Designing a minibinder against a bacterial DUF4241 domain-containing protein

Target sequence: MADSEWLAKYETFKVKLRSQTDLESYFISDVIEDIKIDVIDAGSLYLPTGTVIACDPLVNLDTAEPFLQTVEAGTYPVKLCVVPSEKYGDRYACIKIEISQEKPVVYELAMTGSEQLDEEPSQGEYFGFGVDAGMGCIADIQTQKAFKAYWDRRLEEDSDIDPYNDLFEDLLEQNVKENPKYQSRYGDWLNWTVPDSSFNLIMCSSGWGDGCYPVYFGYDGNGKVCGIYVSFIDIKESYS

Starting binder sequence: SSEEFEYLVELARSEPVLNRLVRKLFVELPEEQGLPRRSLSIDQLAERYKDNQETFIDVAKKAIEAIEQ

This is the structural model for those sequences.
């Protein structure tokens, strides 16, 4: 819970929680430490409130807790960093929401306020969202609300439905047909708008699968958020 | 074998497409095999099938075959 004691601890600890990786480099270079990378244009993300969630959309899209950090409301370009590999397959390393054209000078860890801050973290340690079905997602809380209403309606008609089997499977496969590059035939990413709304989400395969993944807010030299980064793979560490 | 089971559990955890297909196939198993309506994570499935590893192995192999088509 983000009471005054929690906030005081966070302020003390936040320097330790910063990204140790210059995540923007995943989107401006075509190589990281001799590892070839590429960028997918995933369209845009509508952030009508600027309050953001990240989650595994196949598991807990309806209940994910929002981050305390916010951005200005708007619609922002989205890019995906992919590491193509014959050995390991095409792996998705990062989702970037481009809030402005400015370059980040620091990456602060996204926090929900529910994290346990009892002990000082090690340098570069992080908290993150859990992945239990191999997917990561970022969206505005309005998308979460719209999805919850949509899914509750579906559940009233059939209580045995599953988010993958009965919704996202077909959507992911259709996206492969439209955007085949760097995707398995079952799909690896999606830009999806909740039916009868303007509220969308971005999802992709979560790097090396199930796990816990950090989100970072990139701040420019004027202290403004210039990007949001869902980080799945430390390319230097995973591929060296 | 237990070695094969552990290998396939780790593969399903680390391969996002295999993860989803394994979970899907378990949801589709006959009800007498005990899956809840909501799909379980790979870790939950591994724990559930630790004493019936052949079922997990068979499902994982079917998912791999589907991917390789």
């Amino acid at each position: 819970m983000a009471d005054s004691e929690w906030l005081a601890k966070y302020e003390t600890f936040k320097v330790k929680l910063r990204s140790q990786t210059d995540l923007e480099s995943y989107f401006i270079s075509d190589v990281i430490e001799d590892i070839k990378i590429d960028v997918i244009d995933a369209g845009s993300l509508y952030l009508p409130t600027g309050t953001v969630i990240a989650c595994d959309p196949l598991v807990n899209l309806d209940t994910a807790e929002p981050f305390l950090q916010t951005v200005e409301a708007g619609t922002y370009p989205v890019k995906l960093c992919v590491v193509p590999s014959e050995k390991y397959g095409d792996r998705y390393a990062c989702i970037k929401i481009e809030i402005s054209q400015e370059k980040p000078v620091v990456y602060e860890l996204a926090m929900t306020g529910s994290e346990q801050l009892d002990e000082e973290p090690s340098q570069g340690e992080y908290f993150g969202f859990g992945v239990d079905a191999g997917m990561g997602c970022i969206a505005d809380i309005q998308t979460q609300k719209a999805f919850k209403a949509y899914w509750d309606r579906r559940l009233e008609e059939d209580s045995d439905i599953d988010p993958y089997n009965d919704l996202f499977e077909d959507l992911l496969e259709q996206n492969v047909k439209e955007n085949p590059k760097y995707q398995s035939r079952y799909g690896d990413w999606l830009n999806w708008t909740v039916p009868d709304s303007s509220f969308n989400l971005i999802m992709c395969s979560s790097g090396w699968g199930d796990g816990c993944y950090p989100v970072y807010f990139g701040y420019d030299g004027n202290g403004k958020v210039c990007g949001i980064y869902v980080s799945f793979i430390d390319i230097k560490e995973s591929y060296s | 074998s237990s070695e094969e089971f552990e290998y396939l559990v780790e593969l399903a955890r680390s391969e996002p497409v295999l993860n989803r297909l394994v979970r899907k196939l378990f949801v589709e198993l006959p009800e007498e095999q005990g899956l809840p309506r909501r799909s379980l994570s790979i870790d939950q499935l591994a724990e559930r099938y630790k004493d019936n590893q052949e079922t997990f192995i068979d499902v994982a192999k079917k998912a791999i075959e589907a991917i390789e088509q």

The structures and binding effects described here may be plausible, but all are computed and none is measured.

1. Q: What does V17F/L21N/K24Y do to the starting design? A: Predicted binding is greatly reduced, and the model cannot place the binder reliably. In the starting design, Val17 and Leu21 of helix 2 rest against the target's Tyr186, while the binder's Lys24 lies along target Tyr164 and Asn165 and forms a salt bridge with Glu169. The substitutions add bulk at 17, polarity at 21 and remove the charge at 24, and any of these could be responsible.

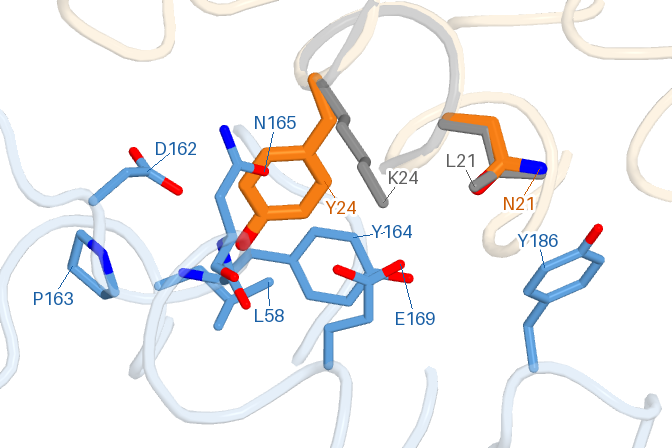
K24Y and L21N, overlaid on the earlier pose near target Tyr164, Glu169 and Tyr186, with old side chains gray, new ones orange and target residues blue. Throughout, dashed lines are the polar contacts of just the one model drawn; the text counts only contacts that most of the models share.

2. Q: How does V17D/S39N/I42Y fare? A: It underperforms the starting design by a wide margin in silico, with no dependable binding arrangement. Binder Asp17 puts a charge where valine met the ring of target Tyr186, which is plausibly costly. However, the design also alters the binder's Ser39, a hydrogen-bond partner of target Asp162, and enlarges Ile42, which only grazed target Asp210.

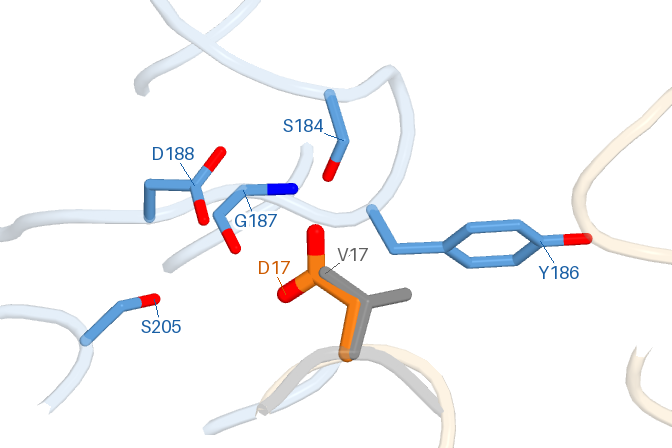
V17D, overlaid on the earlier pose near target Tyr186, Gly187 and Asp188.

3. Q: What happens with L21F alone? A: Predicted binding is reduced. The binder's Phe21 still touches target Tyr186, as leucine did, but elsewhere binder Arg37 loses its salt bridge with target Asp160. The larger, stiffer ring may fit less comfortably and shift the binder, although the contacts do not establish the cause.

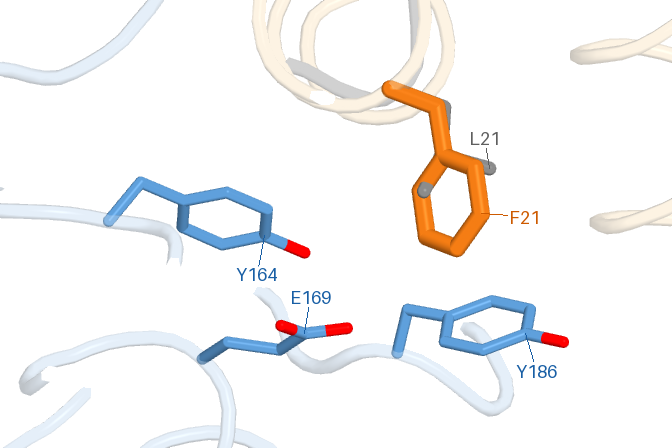
L21F with target Tyr164, Glu169 and Tyr186.

4. Q: And P16Q/L21M/R23Y? A: This design underperforms heavily in silico, and its position on the target is uncertain. The binder's Pro16 nestled against target Gly134, Ser205 and Gly209, its Leu21 against Tyr186, and its Arg23 against Ala133. Glycines let a compact ring approach the backbone closely, so a long, polar glutamine may suit that spot poorly. The other two substitutions remain suspects as well.

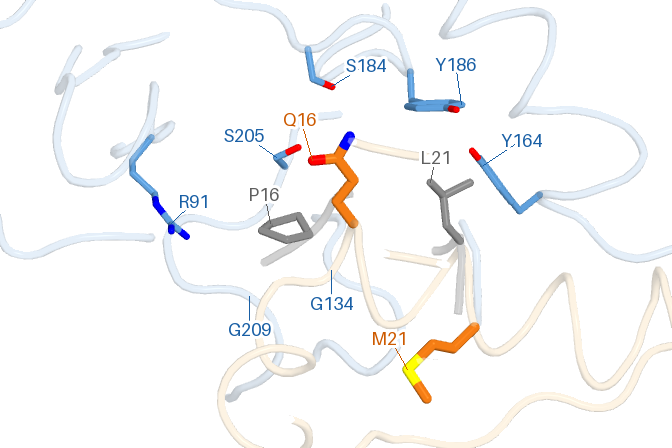
P16Q and L21M, overlaid on the earlier pose near target Gly134, Tyr186, Ser205 and Gly209.

5. Q: What comes of A66E/I67L/Q69E, at the binder's C-terminal end? A: Predicted binding is essentially unchanged, so the starting design remains the running best. Binder Glu66 keeps alanine's backbone hydrogen bond to target Tyr186 but not the one to Arg185, and binder Leu67 takes over isoleucine's contact with Tyr186. The binder's residue 69 gives up a marginal contact with target Arg185, and its Arg20 loses a hydrogen bond to the Tyr186 backbone. This end of the binder seems able to absorb modest rearrangement.

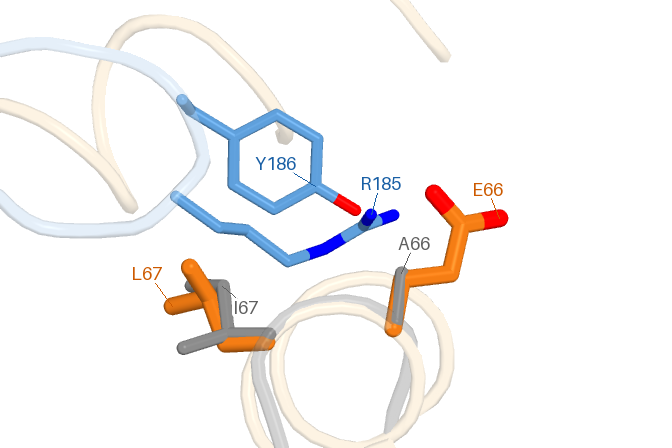
A66E and I67L with target Arg185 and Tyr186.

6. Q: How does A66V compare? A: It performs about as well as the starting design in silico and is not kept. Binder Val66 retains the backbone hydrogen bonds to target Arg185 and Tyr186, while binder Ile67 slips away from Tyr186. Bonds made by the main chain need no particular side chain, which probably explains the tolerance.

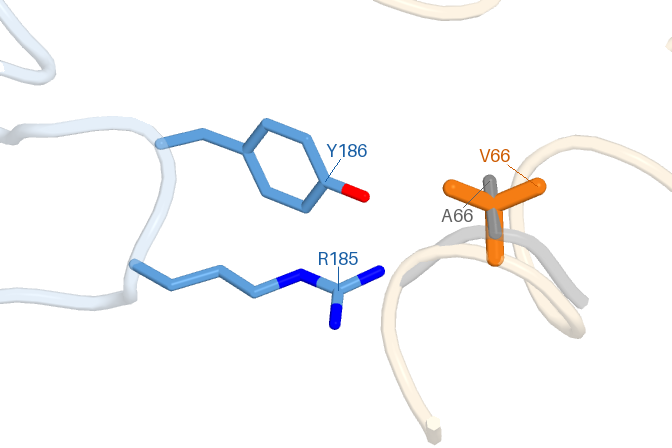
A66V with target Arg185 and Tyr186.

7. Q: What is the effect of S41I? A: Predicted binding is sharply reduced, and no credible complex emerges. Ser41, in a binder loop just before helix 3, sat against target Asp132. Isoleucine is larger, branched and nonpolar, so it may crowd the aspartate or disturb the loop. Whatever the mechanism, this single substitution is enough to cause the drop.

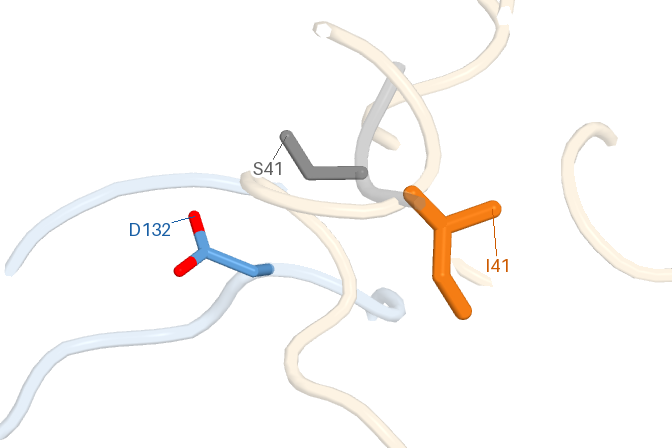
S41I, overlaid on the earlier pose beside target Asp132.

8. Q: Where does N19F/K24M/R37K lead? A: It underperforms severely in silico, leaving the binder without a well-defined placement. The binder's Asn19 touched target Ala133 and hydrogen-bonded to Asp210, while its Lys24 and Arg37 formed salt bridges with target Glu169 and Asp160, respectively. Phenylalanine and methionine cannot reproduce those polar interactions, whereas lysine at 37 at least keeps the charge. Suspicion therefore leans toward positions 19 and 24, though neither is isolated.

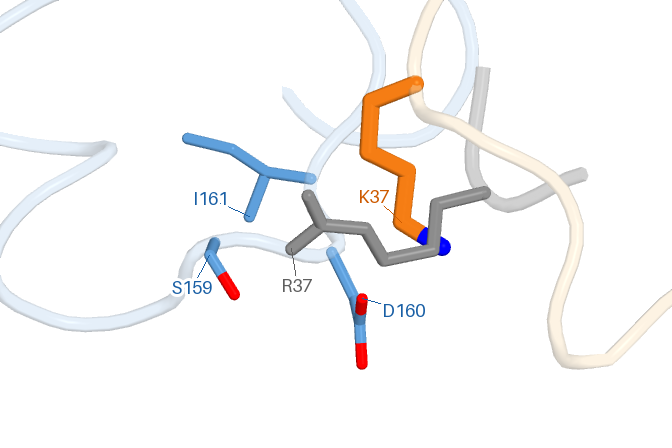
R37K, overlaid on the earlier pose near target Ser159, Asp160 and Ile161.

9. Q: What about S14T/D43S/A66L? A: Predicted binding is improved, and this design becomes the running best. Binder Thr14 keeps the backbone hydrogen bond to target Arg91, binder Leu66 keeps those to Arg185 and Tyr186, and binder position 43 has no lasting target contact before or after. The salt bridge from binder Arg37 to target Asp160 disappears, so it seems dispensable. The contacts do not explain the gain. Removing an acid might help near an acidic target, but no single substitution can be credited.

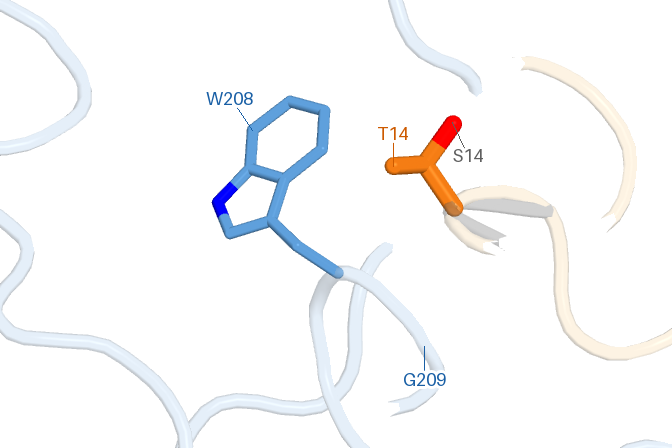
S14T with target Trp208 and Gly209.

10. Q: How does L21V/R23L/R38M measure up to the running best? A: Predicted binding stays about the same, and the substitutions are dropped. The binder's Val21 still meets target Tyr186, and its Leu23 meets Ala133 as arginine did, suggesting that a nonpolar side chain can serve at either place. Binder Met38 reaches target Asp162 and Tyr164, where arginine had no consistent partner. The added contact brings no net benefit in this combination.

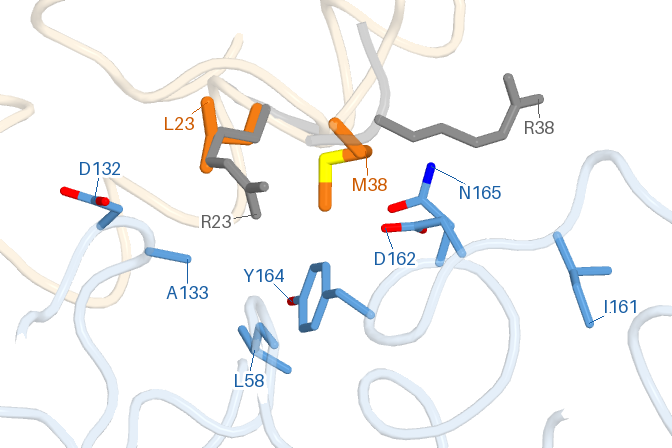
R38M and R23L with target Asp132, Ala133, Asp162 and Tyr164.

11. Q: What follows from N19H/R23E/R38Y? A: The design falls far below the running best in silico, and the model finds no convincing way to seat it. Histidine may not reproduce the hydrogen bond from binder Asn19 to target Asp210. Binder Glu23 brings a negative charge to the spot by target Ala133, next to Asp132, where repulsion is plausible. The binder's Tyr38 adds bulk at a position that had no stable contact. Their separate effects are unknown.

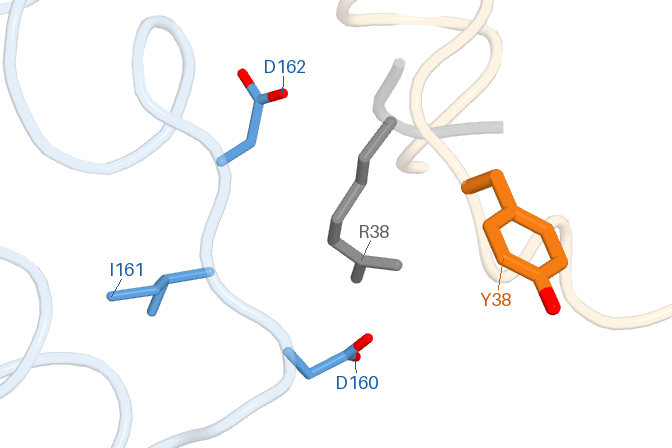
R38Y, overlaid on the earlier pose near target Asp160, Ile161 and Asp162.

12. Q: What does V27I do by itself? A: It outperforms the running best in silico and is carried forward. Val27, in the binder's helix 2, merely brushed target Asn165, whereas Ile27 settles against target Asp162. Isoleucine is one carbon larger and similarly branched, so it probably fills a small gap without adding charge. Here the gain belongs to one substitution.

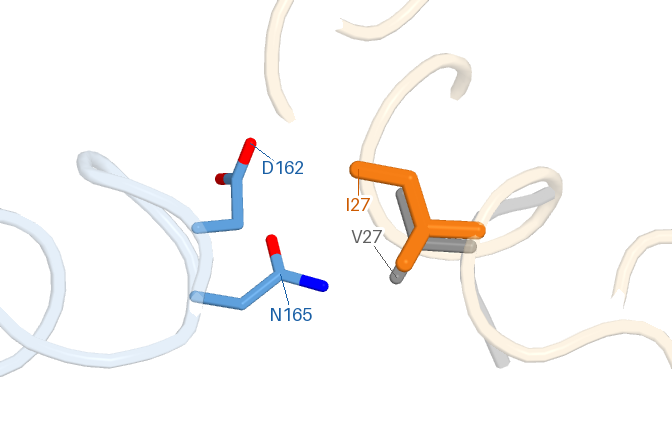
V27I with target Asp162 and Asn165.

13. Q: How does E28Q/R37E/L66F turn out? A: Predicted binding is effectively unchanged, and the running best stands. Binder Gln28 skims target Asn165 just as glutamate did. Binder Arg37 had only faint contact with target Ser159, Ile161 and Asp162, and Glu37 makes no persistent contact, which may be why reversing the charge is tolerated. The binder's Phe66 holds the backbone hydrogen bond to target Tyr186 but loses the one to Arg185.

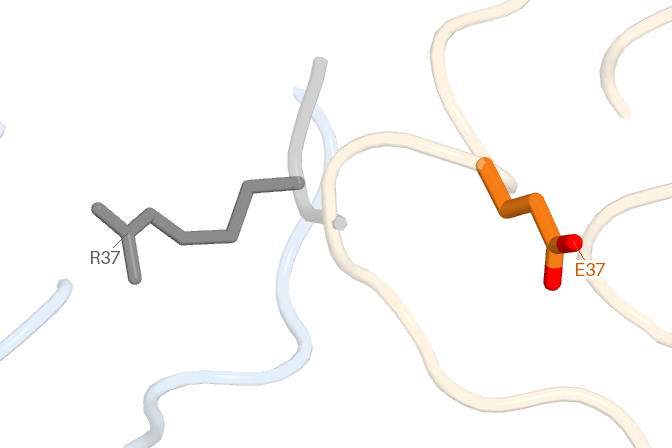
R37E, with the old binder overlaid on the new pose and no target residue close enough to be drawn.

14. Q: What is the result of P30F/R38V/D51N? A: Predicted binding is improved, and all three substitutions enter the running best. None of these binder positions holds a contact with the target before or after, and binder Ile67 loses its contact with target Tyr186, so the contacts leave the gain unexplained. Replacing a proline in helix 2 could steady the binder's fold, but that is conjecture, and the other substitutions may matter as much.

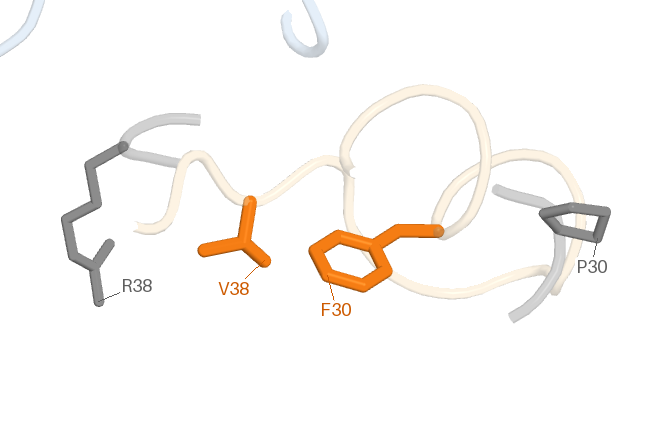
P30F and R38V, with the old binder overlaid on the new pose and no target residue near enough to show.

15. Q: What does R13F/K24S/I27E bring? A: It underperforms the running best by a large margin in silico. Binder Phe13 preserves the main-chain hydrogen bond with target Asp210 and also leans against that residue. Binder Ser24 still touches target Tyr164 and hydrogen-bonds to Asn165, but the salt bridge with Glu169 is gone. Binder Glu27 also bonds to target Asn165, yet sets its negative charge close to Asp162. The lost attraction and new repulsion probably outweigh the added hydrogen bonds.

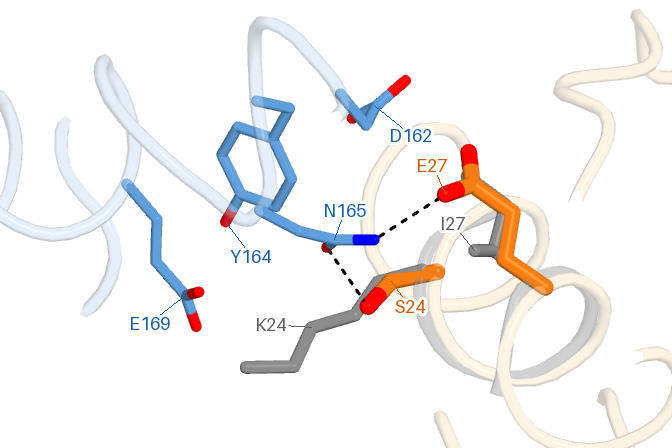
K24S and I27E with target Asp162, Tyr164, Asn165 and Glu169.

16. Q: How does R23M/K24D/L66I perform? A: Predicted binding is greatly reduced, and the complex cannot be modelled with confidence. Methionine cannot make the hydrogen bond that binder Arg23 has by now formed with the backbone of target Asp132. Binder Asp24 places an acid where lysine paired with target Glu169. Binder position 66, bonded through its backbone to target Tyr186, has accepted varied side chains, so the charge reversal at 24 is the likeliest cause, though it is not tested alone.

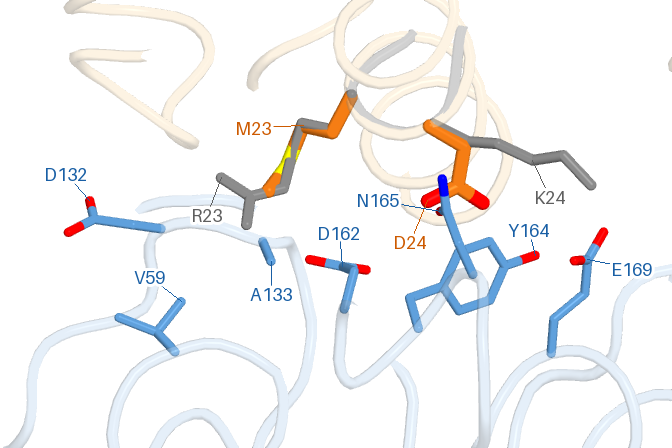
K24D and R23M, overlaid on the earlier pose near target Asp132, Ala133, Tyr164 and Glu169.

The best design overall is design 14, which carries S14T/V27I/P30F/R38V/D43S/D51N/A66L. It far outperforms the starting design in silico, and its interface is predicted with confidence.

Final binder sequence: SSEEFEYLVELARTEPVLNRLVRKLFIELFEEQGLPRVSLSISQLAERYKNNQETFIDVAKKAIELIEQ

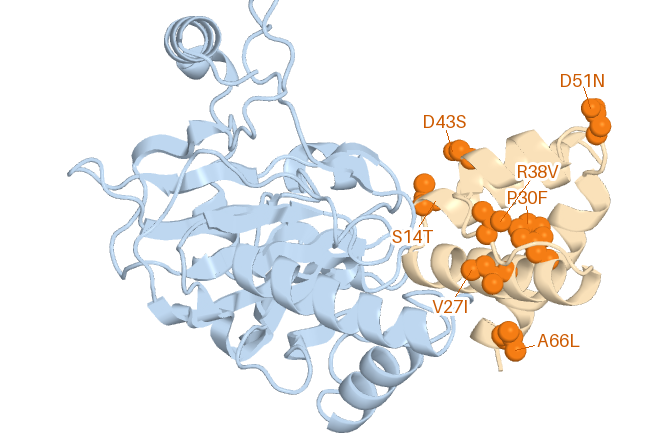
The whole final complex, with the target pale blue, the binder pale orange and the side chains that differ from the start as orange spheres.

What does this target want from a binder? The predictions favor an interface carried by helix 2, with compact nonpolar side chains for close fits and polar or basic ones facing the target's acids. The binder's Pro16 fits against target Gly134, Ser205 and Gly209, and its Val17 and Leu21 cover Tyr186. Binder Asn19 hydrogen-bonds to target Asp210, Lys24 pairs with Glu169, and Ile27, preferred over valine, lies against Asp162. Binder Arg20, never substituted, spans target Leu58, Met135 and Tyr164 and bonds to the backbone of Tyr186 and Gly187.

Around that helix, the predictions favor keeping the small binder Ser41 beside target Asp132, and the modelled complex retains a salt bridge from binder Glu15 to target Arg91. Binder positions 13, 14 and 66 bond through their backbones, and 66 accepts many side chains. Binder Arg37 ends up paired with target Asp166 but appears replaceable.

The clearest substitutions to avoid in the binder are Phe21 and Ile41, each of which reduces predicted binding alone. Replacing Pro16, Val17, Asn19 or Lys24, or putting an acid at 23 or 27, also accompanies large predicted losses, though always alongside other substitutions.